# Shaping a minibinder against YrbL

The target was the PhoP regulatory network protein YrbL from Aliishimia ponticola: MRPMRVRPGRCKSVVNDLERIYFGKMDGATQMQQGAQTICLDTADKIRSGAGAMVFWHPNQPGSLIKITRPPAKKSFQWLRHLFESRRRRFGAMYLSLVELEEYMLGVSRKGEVPPFMPEFRGVVQTNLGPGLVFEAIQGPTGDVAETVLEYAQREGMTPQLQDALYQLFSQIAEWRLVAWDINPKNIVVVPGEGGSLSLFLVDGLGERTFIRVLSMSDKAFRRDLDAKLEVLTGQIHKAAQAS

The starting design was this 72-residue minibinder: MEKQKFRVIVRPSKTGGYSVVLVKEGDEDDFPKVLGGFDEDITDEEILLLAREAAVMKYGLDPEEVELTIER

In silico complex, binder last:
């Protein structure tokens, strides 16, 4: 009836506070709505943890991931603070999520479809770890989250298929003119396709996170940056292949 | 106050101009952040401004915590 498998002990502090604030004073009305709207996540179950986010399987929506972003630093450049800080303060922990979602929505606005190299955005949820963005899970052949380019390169090296897939990914990024602020081998995942081909998906590091949005305003700067990123990424992949 | 140390590496690009990359010292698993590709000489002052902002945004640091060294 009520699930007992994962509840005890894992969501006590945040869930209890939220239930007290939102649901505890509504005892006579909607007992069944308490707790069901806040997703309980255990940090031991995270799929990825990086500089900007934790990622989890969505427990109730097969094929989806929940991404919970780290809040930006509280201090920033004081002389830029009042020009750009209003967005950072307004969105708090969600600021980096907003930057990424803005770039996603810019792509959709330009072409009327989800960029082919990005997971689909599927909404916002509340969790015991804070608000999270829901995205399509890019899955490998076994149904697990697809491996990263780093993992692929450590195992297979810089194969011709990977090289072709990298050129295709960067061609798509250029065609869509989306800013990939922190592209690296851990932010790209690999899905095998027909005929031994590889499809690449950028799953993090999208959007221009800096206060000065030069790349999004200049075609020349955008192209120079993209070229430099491909060159550096290629070297990183070769290095990863050799270190294994 | 202890600062986090970064190298700012400026290299010629195969397609012309320069690539500028931010590298966090002492973190073997961290991947460098490309700050940009530039088709003209960018000044050291401009590079340091971009590098400090990127370090703040990528690593969640206060600007005062960031120490930068340019390498050419």
């Amino acid at each position: 009836m009520r699930p007992m498998r994962v509840r005890p002990g894992r969501c006590k502090s945040v869930v209890n506070d939220l239930e007290r604030i939102y649901f505890g004073k509504m005892d006579g009305a909607t007992q069944m709505q308490q707790g069901a709207q806040t997703i309980c996540l255990d940090t031991a179950d995270k799929i990825r943890s990086g500089a900007g986010a934790m990622v989890f399987w969505h427990p109730n929506q097969p094929g989806s991931l929940i991404k919970i972003t780290r809040p930006p630093a509280k201090k920033s450049f004081q002389w830029l603070r009042h020009l750009f800080e209003s967005r950072r303060r307004r969105f708090g922990a969600m600021y980096l999520s907003l930057v990424e979602l803005e770039e996603y929505m810019l792509g959709v606005s330009r072409k009327g479809e989800v960029p082919p190299f990005m997971p689909e955005f599927r909404g916002v949820v509340q969790t015991n770890l804070g608000p999270g963005l829901v995205f399509e899970a890019i899955q490998g052949p076994t149904g697990d989250v697809a491996e990263t380019v780093l993992e692929y390169a450590q195992r297979e090296g810089m194969t011709p298929q990977l090289q072709d897939a990298l050129y295709q990914l960067f061609s798509q990024i250029a065609e869509w003119r989306l800013v990939a602020w922190d592209i690296n081998p851990k932010n790209i995942v690999v899905v095998p396709g027909e005929g031994g081909s590889l499809s690449l998906f950028l799953v993090d590091g999208l959007g221009e996170r800096t206060f000065i949005r030069v790349l999004s305003m200049s075609d020349k700067a955008f192209r120079r940056d993209l070229d430099a990123k491909l060159e550096v990424l290629t070297g990183q992949i070769h290095k990863a292949a050799q270190a294994s | 106050m202890e600062k986090q140390k970064f190298r700012v590496i400026v290299r010629p690009s195969k397609t012309g101009g320069y690539s500028v990359v931010l590298v966090k010292e002492g973190d073997e698993d961290d991947f460098p952040k490309v700050l940009g590709g530039f088709d003209e000489d960018i000044t050291d002052e401009e590079i340091l401004l971009l590098a400090r902002e990127a370090a703040v945004m990528k690593y969640g640091l206060d600007p005062e915590e960031v120490e930068l060294t340019i390498e050419r």

The site combined target helices, carrying Trp79, Arg224 and Val232, with loops around Trp181, Pro185 and Phe211. Throughout, residues numbered above 72 are the target's, and the rest are the binder's. All structures and effects on binding came from computational prediction, not from laboratory measurement.

## The third strand and the flanking loops

We began with p.Lys33Leu, on the binder's third strand. The lysine lay against the target's Trp181 and Asp182 and hydrogen-bonded to the Trp181 backbone. The swap seemed to help predicted binding, and was carried forward. Leucine kept both neighbours without that bond, while Phe38 gained a backbone hydrogen bond to Arg224. A nonpolar side chain probably suited this spot because it costs less to remove from water.

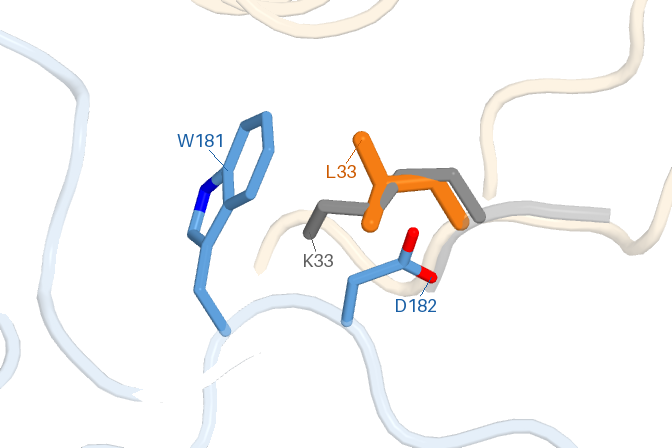
The p.Lys33Leu swap beside Trp181 and Asp182, with the old side chain gray, the new one orange and target residues blue. The close-ups each come from a single predicted structure, whose polar contacts are dashed; a bond that most other predictions lack is treated as absent in the text.

Next came p.Asp39Glu, at a loop aspartate that now formed a salt bridge with the target's Arg224. The modelled complex seemed about as tightly bound, and aspartate stayed. Glutamate made the same bridge, so the extra reach apparently added little.

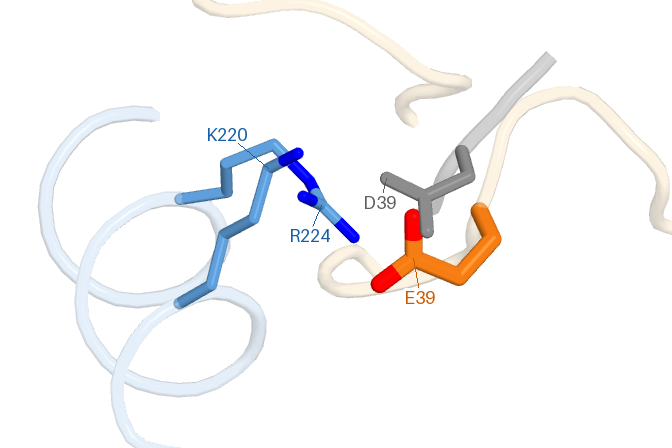
The p.Asp39Glu swap with the target's Lys220 and Arg224.

In p.Phe31Arg/p.Met57Gln, the loop phenylalanine had rested on Leu150, Asn184, Pro185, Lys186 and Gln236, and the helical methionine on Arg209. This was predicted to be a far poorer binder than the best design so far. The model could not place it reliably. Losing hydrophobic packing was a plausible cause, but neither swap could be singled out.

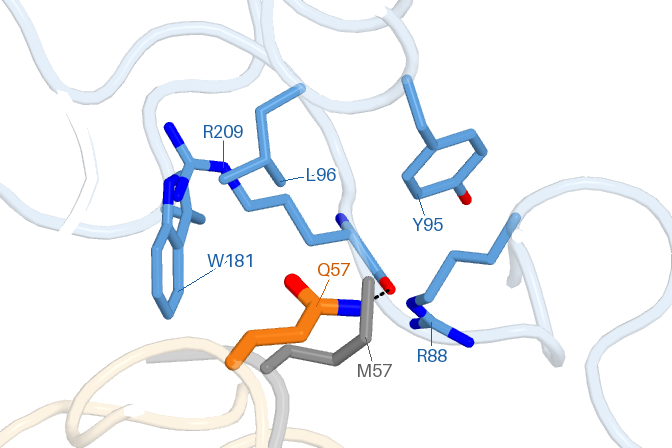
The p.Met57Gln swap among the target's Arg88, Tyr95, Leu96, Trp181 and Arg209.

A separate trial, p.Phe31Tyr, changed only the ring in that patch. It seemed to hurt predicted binding. Tyrosine kept the other neighbours but lost Leu150, suggesting that the added hydroxyl fitted poorly.

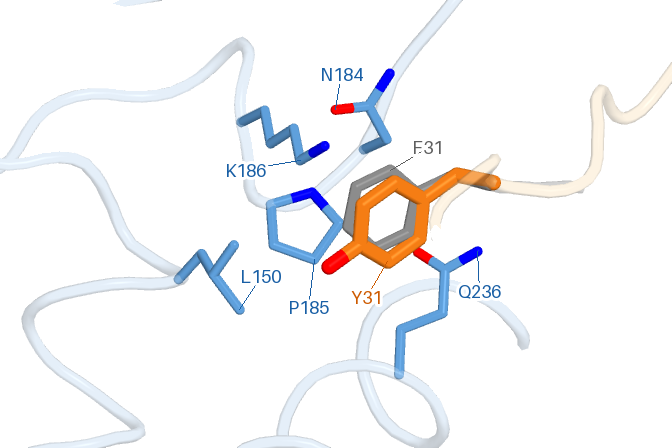
The p.Phe31Tyr swap among the target's Leu150, Asn184, Pro185, Lys186 and Gln236.

Then p.Leu33Asn/p.Asp39Glu replaced the leucine against Trp181 and Asp182, and the aspartate paired with Arg224. The modelled complex seemed more loosely bound. Asparagine hydrogen-bonded to Asp182 and the Trp181 backbone, and glutamate kept the bridge. Since p.Asp39Glu alone had been neutral, asparagine was the likelier cause: polar bonds apparently could not replace leucine's packing.

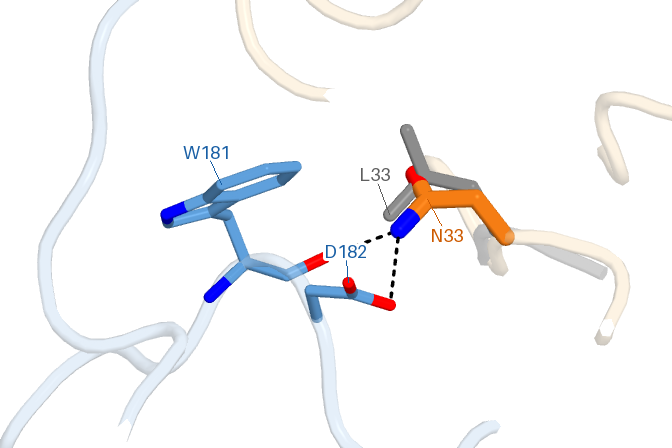
The p.Leu33Asn swap beside the target's Trp181 and Asp182.

In p.Thr15Glu/p.Gly37Glu, the loop threonine had grazed Arg224, and the strand glycine had brushed Ala221, Arg224 and Asp225. The prediction was for a far poorer binder than the best design so far. No dependable binding position emerged. Glutamate at 37 may have been crowded or repelled by Asp225, though the swaps were not tested separately.

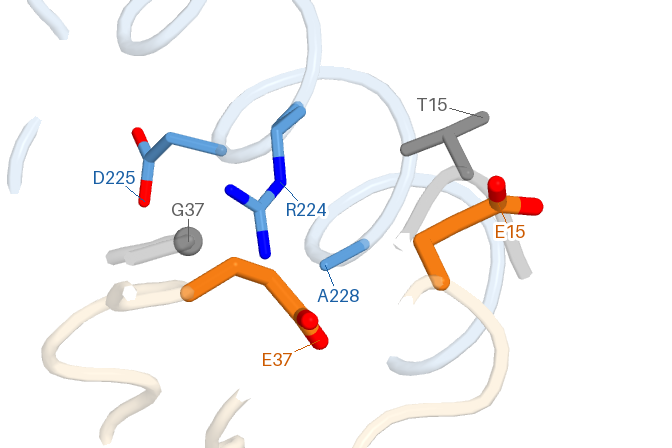
The p.Thr15Glu/p.Gly37Glu swaps near the target's Arg224, Asp225 and Ala228.

## The binder's helix and its surroundings

The pair p.Gly26Asn/p.Leu50Ile changed a loop glycine with no lasting target contact and a helical leucine lying against Ile212. It seemed to help predicted binding, and both swaps joined Leu33 in the best design so far. Asn26 stayed clear of the target and Ile50 still met Ile212, so the contacts did not explain the gain or show which swap supplied it.

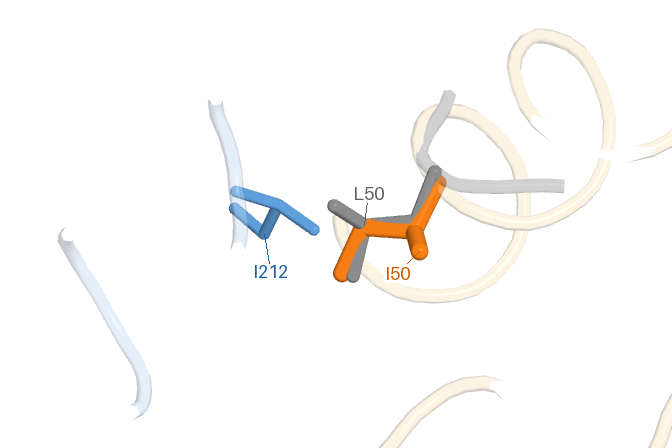
The p.Leu50Ile swap beside the target's Ile212.

Further along the helix, p.Ala54Leu enlarged a residue that only brushed Trp181. The modelled complex seemed more loosely bound. Leucine merely grazed Thr210. Elsewhere, new polar contacts appeared while Pro32 left Val232 and Gln236. Perhaps the larger side chain had no pocket to fill.

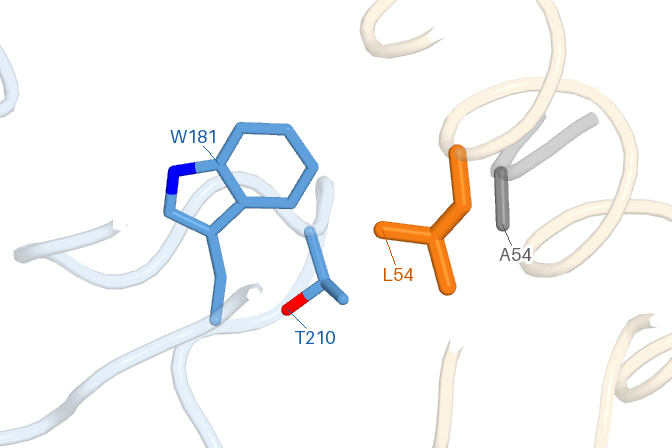
The p.Ala54Leu swap near the target's Trp181 and Thr210.

In p.Glu53Leu/p.Ala54Ile, that alanine changed along with its neighbour, which touched Leu80, Thr210 and Phe211 and hydrogen-bonded to the Phe211 backbone. This was likely, by the model, a far poorer binder than the best design so far. Leu53 met Trp79, Leu80 and Phe211 but could not make the bond, and Ile54 only skimmed Arg209 and Ile212. Either the lost bond or the added bulk could have been responsible.

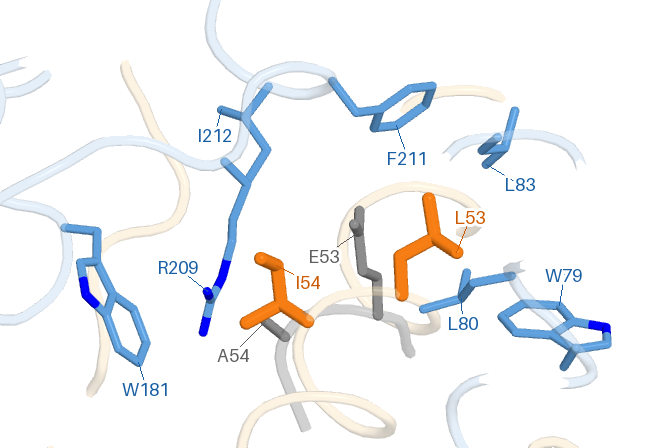
The p.Glu53Leu/p.Ala54Ile swaps near the target's Trp79, Leu80, Arg209, Phe211 and Ile212.

The trial p.Gly17Glu/p.Glu53Trp replaced the same glutamate, plus a second-strand glycine lightly touching Arg224. It seemed to hurt predicted binding badly. Glu17 formed a salt bridge with Arg224, but Gly16 lost its backbone bond there. Trp53 met Phe77, Phe84, Thr210 and Phe211, and bonded to the backbone of Arg209 instead of Phe211. The new contacts may have displaced better ones, though neither swap was isolated.

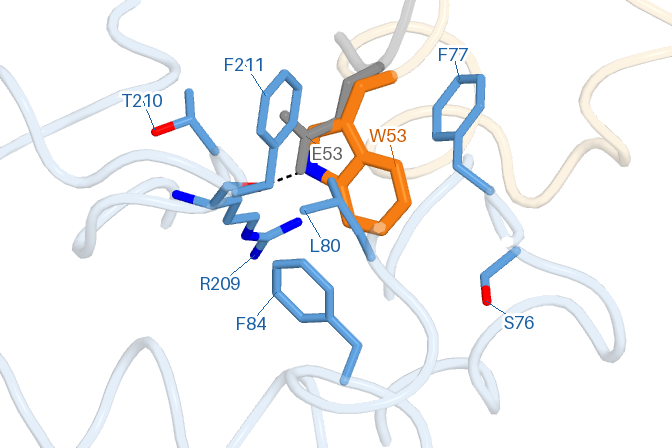
The p.Glu53Trp swap near the target's Phe77, Phe84, Arg209, Thr210 and Phe211.

In p.Leu35Met/p.Val56Ala, the strand leucine had grazed Asp225, and the helical valine had no consistent partner. The modelled complex seemed just as tightly bound, and neither swap was kept. Met35 still grazed Asp225 and Ala56 found no partner, so both positions were probably peripheral.

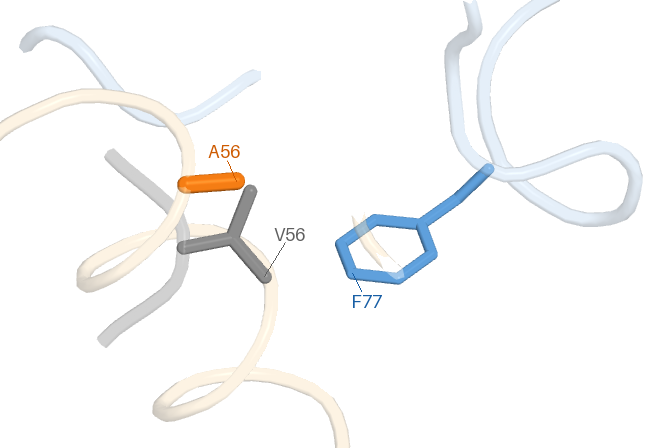
The p.Val56Ala swap near the target's Phe77.

## Loops and edges of the interface

We returned to the threonine grazing Arg224 with p.Thr15Asp. The prediction was for a better binder than the best design so far, and the swap was kept. Aspartate settled against Arg224 and formed a salt bridge, while Val21 gained contact with Val232, Leu49 with Ile212, and Met57 with Leu80 in place of Arg209. A short acidic side chain probably complemented the arginine's positive charge well. The earlier glutamate here had come with another swap, so it offered no clean comparison of length.

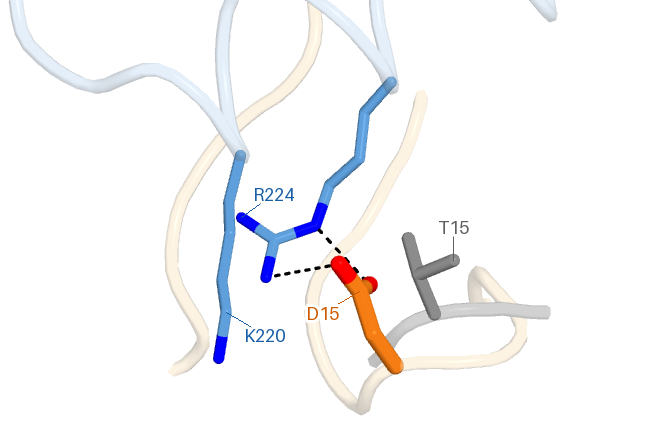
The p.Thr15Asp swap with the target's Lys220 and Arg224.

Then p.Asp15Pro/p.Phe31Lys replaced that bridging aspartate and the ring resting on Asn184, Pro185, Lys186 and Gln236. It seemed to hurt predicted binding severely. The model found no trustworthy arrangement. Proline could not form the bridge, and lysine would bring positive charge near Lys186, so either might have contributed.

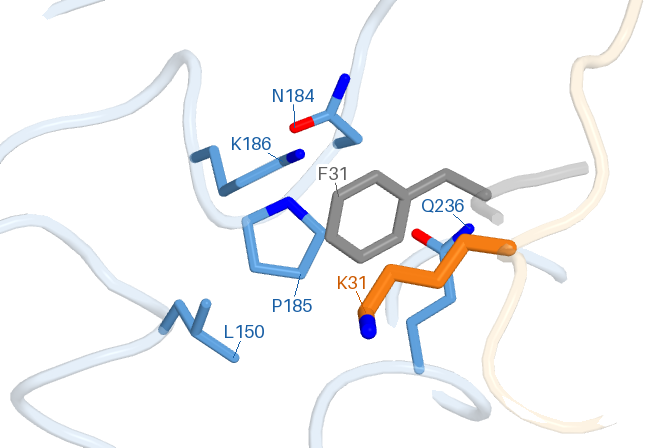
The p.Phe31Lys swap among the target's Leu150, Asn184, Pro185, Lys186 and Gln236.

In p.Asp29Val/p.Leu49Ile, the loop aspartate had no regular partner, and the helical leucine touched Ile212. The modelled complex seemed more loosely bound. Val29 found no partner, Ile49 moved to Phe211, and Met57 lost Leu80. Altered helix packing was one possible cause, but the valine could not be excluded.

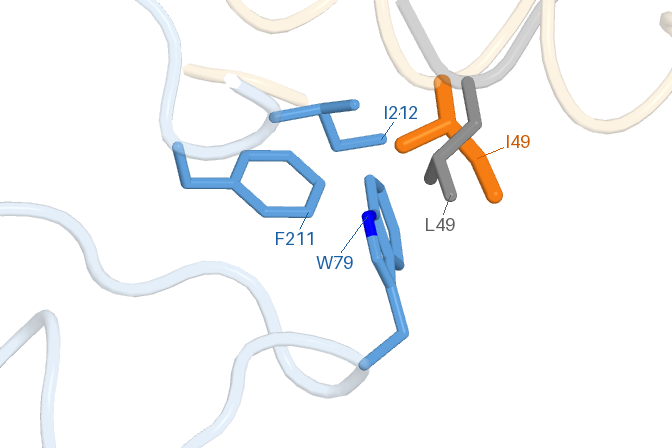
The p.Leu49Ile swap near the target's Trp79, Phe211 and Ile212.

The swap p.Ile42Glu changed a loop residue with no persistent target contact. It was predicted to give a poorer binder than the best design so far. Glutamate also found no partner, yet Val21, Leu49 and Met57 lost hydrophobic contacts. The effect was presumably indirect, perhaps through the binder's own packing.

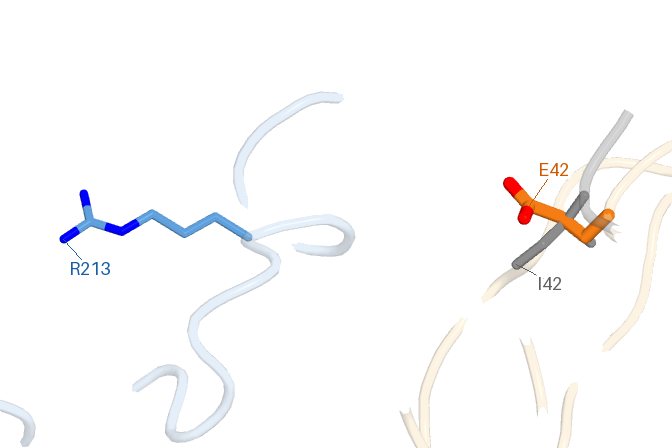
The p.Ile42Glu swap near the target's Arg213.

In p.Val21His/p.Asp62Glu, the strand valine had lain against Val232, and the loop aspartate against Lys75. The pair seemed to hurt predicted binding greatly. Histidine only brushed Ala228 and Val232, while glutamate hydrogen-bonded to the Ser76 backbone. A polar ring may have suited that hydrophobic surface poorly, though the two effects could not be separated.

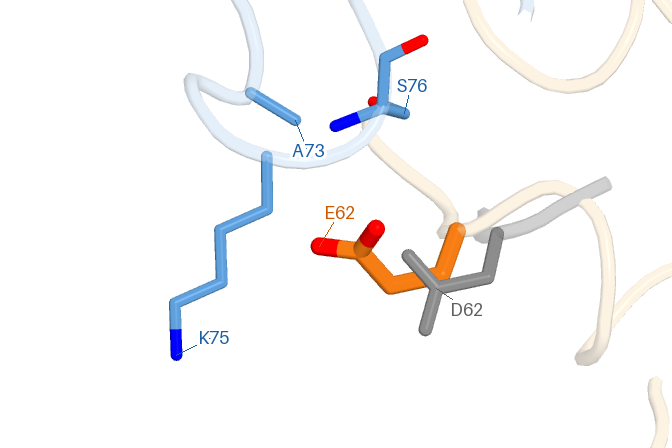
The p.Asp62Glu swap near the target's Ala73, Lys75 and Ser76.

With p.Phe31Trp/p.Pro32Ser, we revisited the ring on the Pro185 patch, along with the proline touching Val232 and Gln236. The modelled complex seemed more loosely bound. Tryptophan kept only Asn184 and Lys186, and serine traded proline's packing for a backbone hydrogen bond to Gln236. Together they probably fitted the surface less closely.

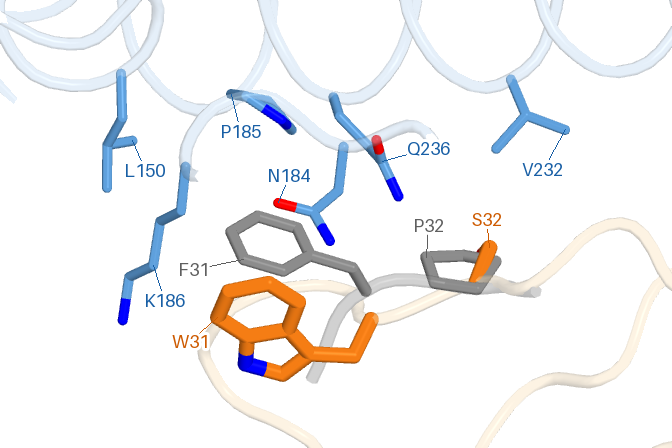
The p.Phe31Trp/p.Pro32Ser swaps near the target's Asn184, Pro185, Lys186, Val232 and Gln236.

## The interface as a whole

The overall best design carried p.Thr15Asp/p.Gly26Asn/p.Leu50Ile/p.Lys33Leu. It was predicted to bind far better than the start, with a confidently modelled interface.

Its sequence was: MEKQKFRVIVRPSKDGGYSVVLVKENDEDDFPLVLGGFDEDITDEEILLIAREAAVMKYGLDPEEVELTIER

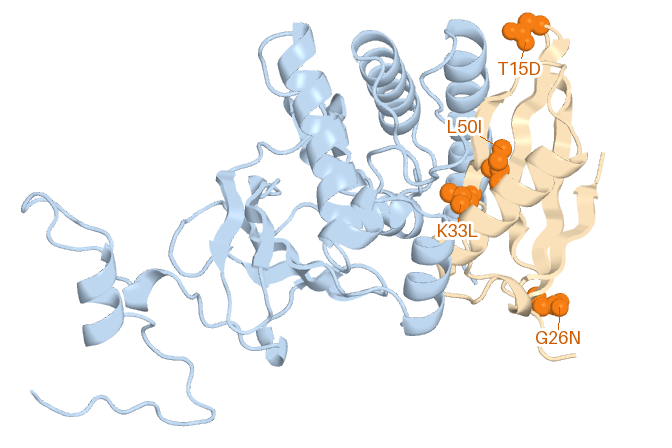
The final complex, with the target pale blue, the binder pale orange and side chains that differ from the start as orange spheres.

So what did this target want? The predictions favored nonpolar packing: leucine at binder position 33 against Trp181 and Asp182, and phenylalanine at 31 on the Pro185 patch. The best design also set Val21, Pro32 and Val34 against Val232, and Leu49 and Ile50 against Ile212.

They favored acidic side chains at particular places: aspartate at 15 and either acid at 39, both facing Arg224. Glu53, bonded to the Phe211 backbone and paired with Arg88, looked worth keeping, although it was never changed alone. Lys58 and Arg11 supplied salt bridges to Asp182 and Glu231, but were not varied.

The predictions argued against polar residues at 33, replacing Phe31, enlarging Ala54 and putting glutamate at 42. Paired swaps also suggested caution about replacing Gly17 and Gly37. Extra hydrogen bonds and salt bridges did not reliably improve predicted binding when existing contacts were lost along the way.